The starting design was a nanobody modeled against the cysteine metabolism repressor from Bacillota, lying across a largely helical surface.

Target sequence: MKLSTRGRYGLMAMYHLAENYGEGPLSVNYIAEAEDLSVAYLEQLFSRLKTRKLVKSIRGAQGGYVLARPPEEIAIGDVISALEGEMSFSCCSAEDEISCERGEACSAKSILDRIQAQVDSVLDSMTLADMRQ

Starting nanobody: QVQLQESGGGLVQPGGSLRLSCAASGRTSSSDARSWFRQAPGKEREFVAVALARRGRTFYADSVQGRFTVSRDDAKNTVYLQMNSLKPEDTAVYYCAIDTFKGEDDLYDYWGQGTQVTVSS

Numbering runs sequentially along each chain, without an antibody scheme. In CDR2, R54, R55 and R57 formed salt bridges with an acidic patch made of target D78, D120 and D124, while F59 rested against target R52. Framework residues F47, Y60 and D62 met target T51 and K53. In CDR3, D99 and L107 engaged target R48, and F101 lay against target E84 and G85. All structures here were computed, so read every effect on binding as a prediction, not a measurement.

## Round 1: R55I and R57G

Together, the CDR2 substitutions R55I and R57G decreased predicted affinity. Both arginines had paired with target D124, and R57 also with target D78. Removing both charges probably cost electrostatic complementarity, although the variant could not be placed reliably. The starting design remained the parent.

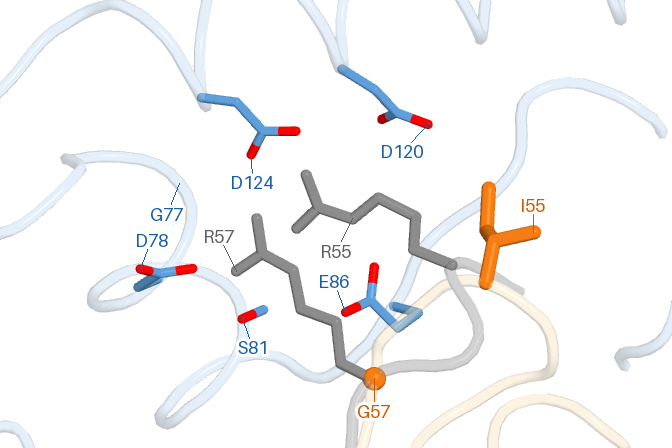
R55I and R57G overlaid on the parent's pose near target D78, D120 and D124, with old side chains gray, new ones orange and target residues blue. Each close-up shows one of several predicted models, with close polar atoms joined by dashes; the text goes by what most predictions agree on, which may be fewer bonds.

## Round 2: A33Y and F101Q

A33Y in CDR1 with F101Q in CDR3 was predicted to be deleterious and was dropped. A33 had only grazed target R52, whereas F101 had covered target E84 and G85. No dependable pose emerged, leaving crowding by tyrosine and loss of nonpolar packing as possible causes.

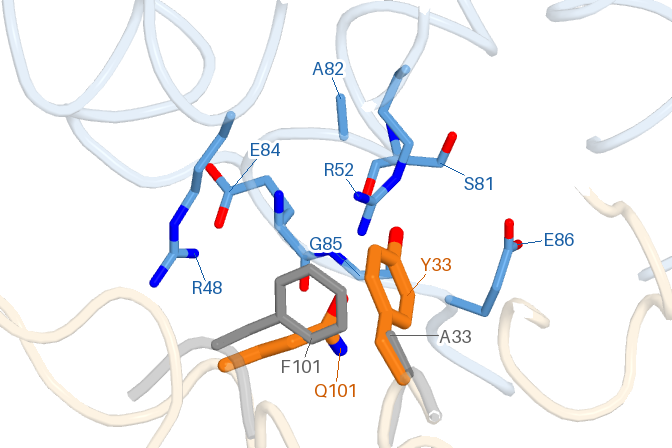
A33Y and F101Q overlaid on the parent's pose, with target R52, E84 and G85.

## Round 3: F101Y and L107D

The CDR3 pair F101Y and L107D was predicted to be neutral, so the parent stayed. Y101 preserved the packing against target E84 and G85 and added a hydrogen bond to target R52. D107 exchanged leucine's packing on target R48 for a backbone hydrogen bond. Gains and losses may have canceled.

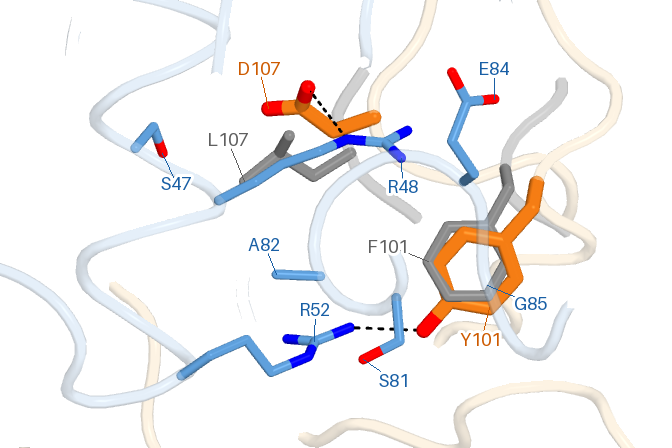
F101Y and L107D beside target R48, R52, E84 and G85.

## Round 4: R54G

R54G in CDR2 left predicted affinity about the same and was not kept. The arginine had made a salt bridge to target D120, packed against target Q116 and hydrogen-bonded to the backbone of target M87. Those contacts do not explain why it was dispensable, and the variant's placement was uncertain.

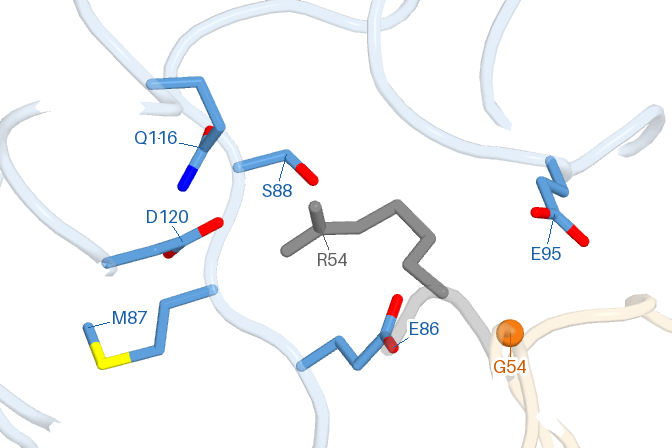
R54G near target M87, Q116 and D120.

## Round 5: L107F

With L107F in CDR3, predicted affinity increased, giving a new parent. Leucine had leaned on target R48; phenylalanine reached target R6, Y41, Q44, L45 and R48, with backbone hydrogen bonds to Q44 and R48. Binder D99 also gained a salt bridge to target R6. The broader ring appeared to fill this helical site better, lying against hydrophobic groups and the aliphatic stems of polar side chains.

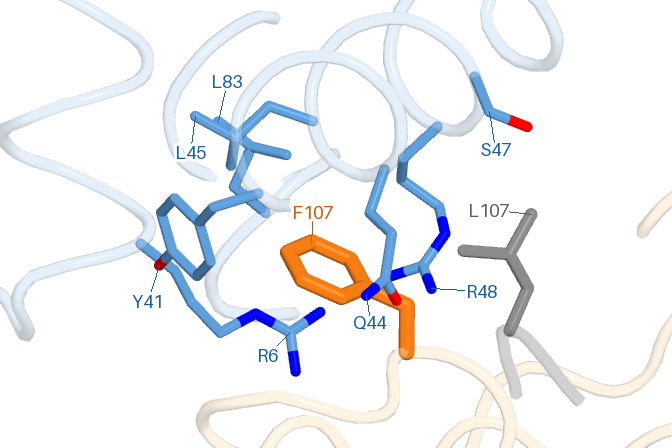
L107F among target R6, Y41, Q44, L45 and R48.

## Round 6: S31N and F101L

S31N in CDR1 and F101L in CDR3 were jointly predicted to be beneficial, and both were carried forward. S31 had lacked a stable partner, but the longer asparagine packed against target G85 and E86 and hydrogen-bonded to the E86 backbone. L101 retained target E84 while giving up L83 and G85.

Elsewhere, some hydrogen bonds disappeared, while salt bridges formed from binder R55 to target E86 and binder D109 to target R48. Asparagine was a plausible contributor, but neither substitution was tested alone.

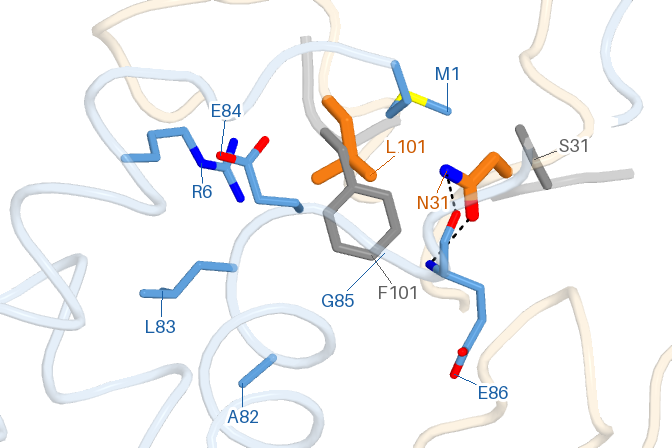
S31N and F101L along target L83, E84, G85 and E86.

## Round 7: D105E and F107Y

Combining D105E and F107Y in CDR3 sharply decreased predicted affinity, and the parent was retained. D105 had hydrogen-bonded to target T5 and Y41, while F107 occupied the site around target L45. The variant had no trustworthy pose. Burying a hydroxyl may have been costly, or the longer acid may have disturbed the loop.

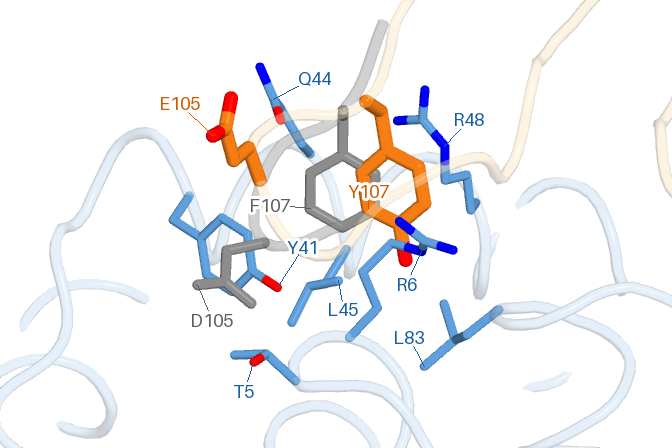
D105E and F107Y with target T5, Y41, L45 and R48.

## Round 8: R27N and V50Y

R27N in CDR1 plus V50Y in CDR2 was predicted to be strongly deleterious and was discarded. The original contacts were marginal: R27 with target E97, and V50 with target T51 and R52. Tyrosine might have been too bulky for the valine's space, but without a reliable pose or separate substitutions, that remained conjecture.

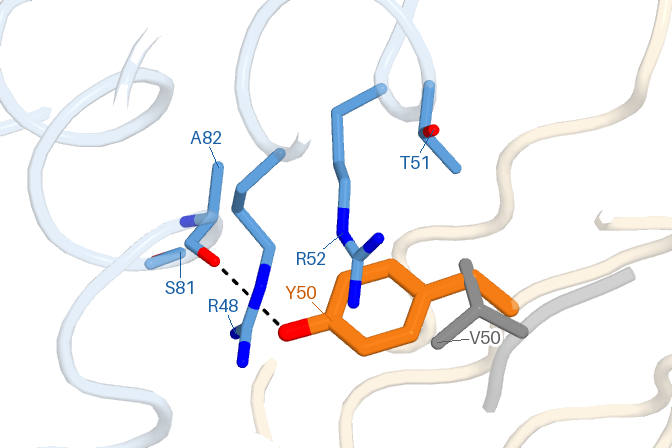
V50Y near target R48, T51 and R52.

## Round 9: T28R and E104S

Predicted affinity hardly moved with T28R in CDR1 and E104S in CDR3, and neither was adopted. T28 had brushed target E97, and arginine found no lasting partner despite its complementary charge. E104 had skimmed target S4, T5 and R6, while serine skimmed only R6. Both positions seemed peripheral in this parent.

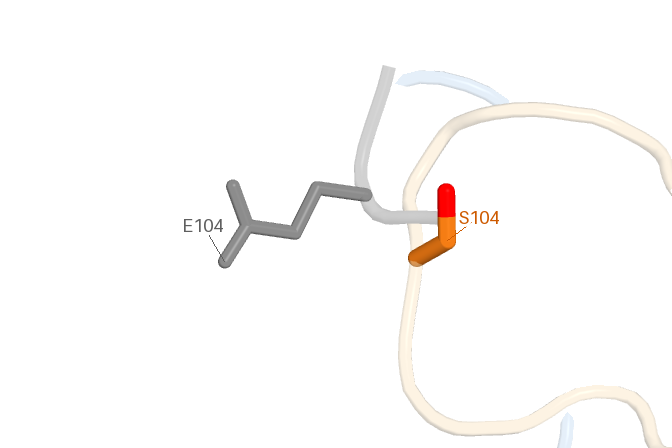
E104S, with no target residue close enough to be drawn.

## Round 10: S30N and R57Q

S30N in CDR1 with R57Q in CDR2 was predicted to be neutral, leaving the parent in place. N30 packed against target E95, where serine had made no consistent contact. Q57 lost the salt bridge to target D78 and merely grazed target S81. Either that bridge contributed little or the new packing compensated.

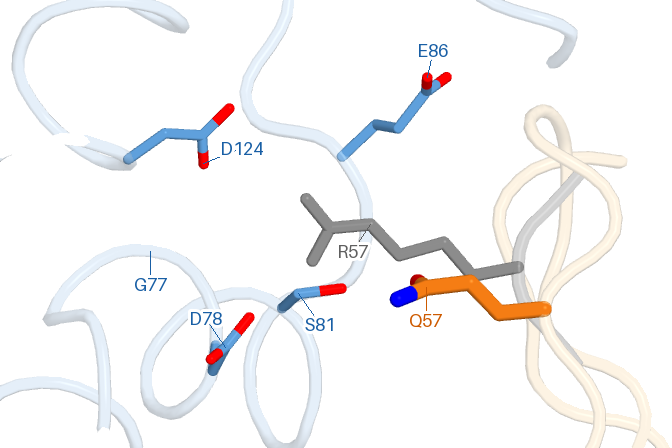
R57Q beside target D78, S81 and D124.

## Round 11: F59Y

The CDR2 substitution F59Y made no appreciable difference to predicted affinity and was not retained. Both rings lay against target R52, suggesting that the aromatic face supplied the interaction and the hydroxyl added little.

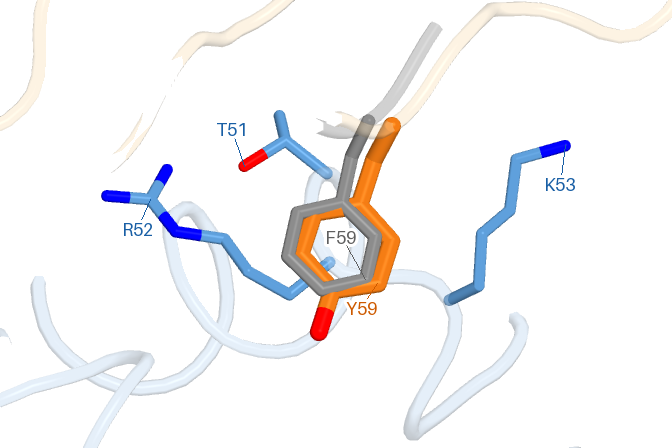
F59Y with target T51, R52 and K53.

## Round 12: R57T and D109N

A large decrease in predicted affinity followed R57T in CDR2 and D109N in CDR3, so both were rejected. They removed the charges that had paired with target D78 and R48, respectively, and the binding mode became uncertain. The tolerance of glutamine at binder position 57 in round 10 cast suspicion on D109N, but branched threonine or the combined loss could also have been responsible.

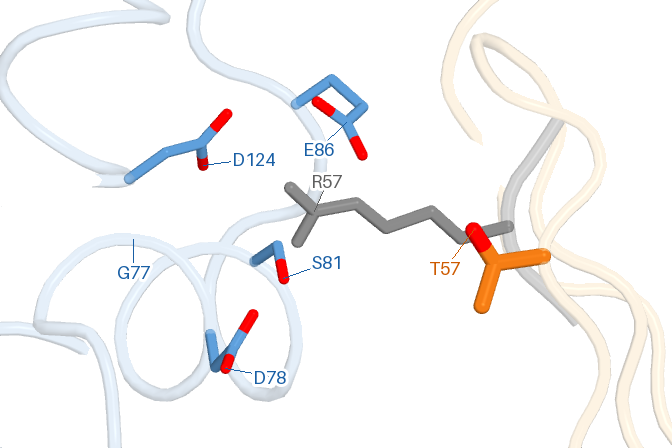
R57T near target D78, S81 and D124.

## Round 13: L52D

On its own, L52D in CDR2 increased predicted affinity and entered the parent. Leucine had made only glancing contact with target R52, S81 and E86, whereas aspartate formed a salt bridge with target R52. A carboxylate apparently suited these polar surroundings better than a loosely packed hydrophobic group.

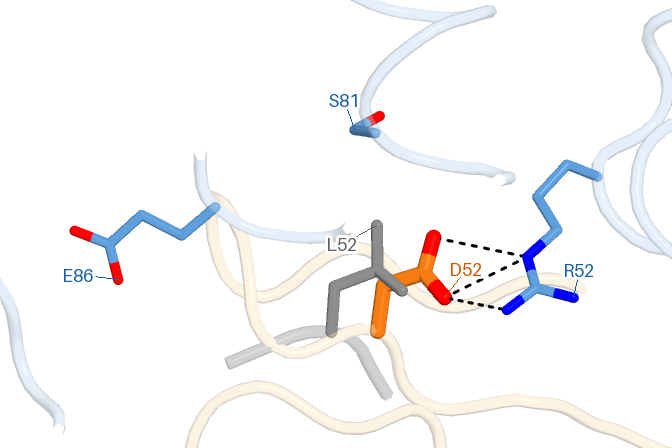
L52D beside target R52, S81 and E86.

## Round 14: L101F and G103Y

The CDR3 substitutions L101F and G103Y were predicted to be beneficial together and were kept. Restoring phenylalanine extended packing from target E84 back to L83 and G85. G103 had lightly touched target S4 and E84, while Y103 made a backbone hydrogen bond to target R6. Binder V50 gained packing on target R52, although binder D105 lost its hydrogen bonds to target T5 and Y41. Broader packing or a less flexible loop could have explained the gain.

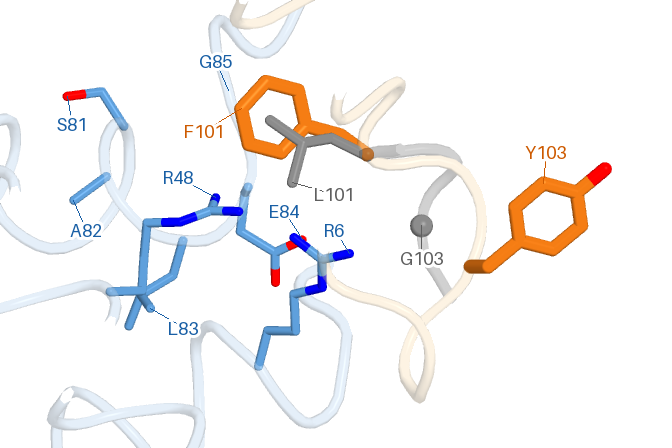
L101F and G103Y with target R6, L83, E84 and G85.

## Round 15: R54Y and D105N

Pairing R54Y in CDR2 with D105N in CDR3 increased predicted affinity, and both were adopted. In this parent, R54 had packed against target E86 and E95, forming a salt bridge with the latter. Tyrosine instead lay against target S81 and E86. Binder residue 105 stayed at the fringe of target Y41 and Q44, and binder R55 lost a salt bridge to target D120. These contacts did not readily account for the improvement.

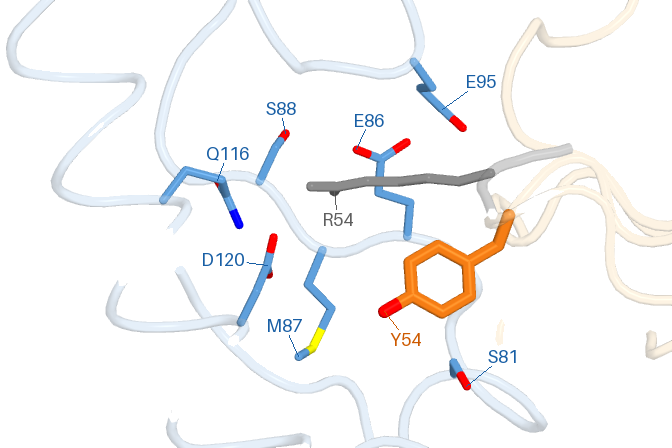
R54Y near target S81, E86, E95 and D120.

## The best design

The round 15 variant was the best overall, with far higher predicted affinity than the start. It carried S31N, L52D, R54Y, G103Y, D105N and L107F, with position 101 back to phenylalanine, and its interface was modeled with confidence.

Final nanobody: QVQLQESGGGLVQPGGSLRLSCAASGRTSSNDARSWFRQAPGKEREFVAVADAYRGRTFYADSVQGRFTVSRDDAKNTVYLQMNSLKPEDTAVYYCAIDTFKYENDFYDYWGQGTQVTVSS

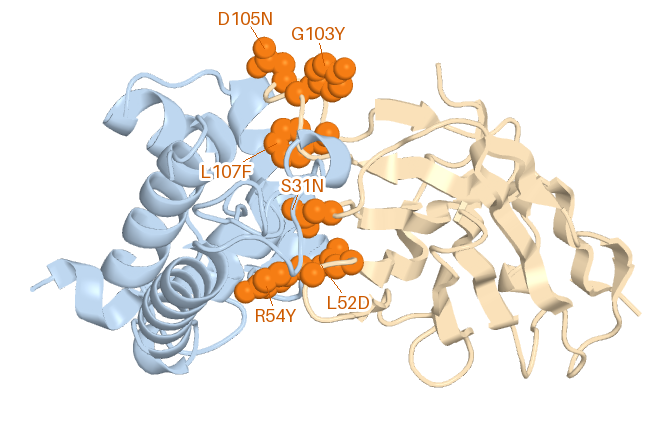
The final complex, with the target pale blue, the binder pale orange and side chains that differ from the start as orange spheres.

## What this target wants

The predictions most clearly favored two binder residues, each tested alone: phenylalanine at 107, against target R6, Y41, Q44, L45 and R48, and aspartate at 52, opposite target R52. Paired substitutions supported asparagine at 31, phenylalanine at 101 and tyrosine at 54 along the target stretch from S81 to E86, together with tyrosine at 103 and asparagine at 105.

Around these, the final model retained complementary charges: binder R55 and R57 facing target D124 and D78, binder D99 facing target R6 and R48, and binder D62 facing target K53. At binder position 59, either phenylalanine or tyrosine served.

The predictions disfavored removing the charge at binder position 57 along with that at 55 or 109. They also disfavored the pairs that put tyrosine at 33, 50 or 107, although the accompanying substitutions may have been responsible. Aromatic bulk appeared useful only where the surface had room and suitable chemistry for it.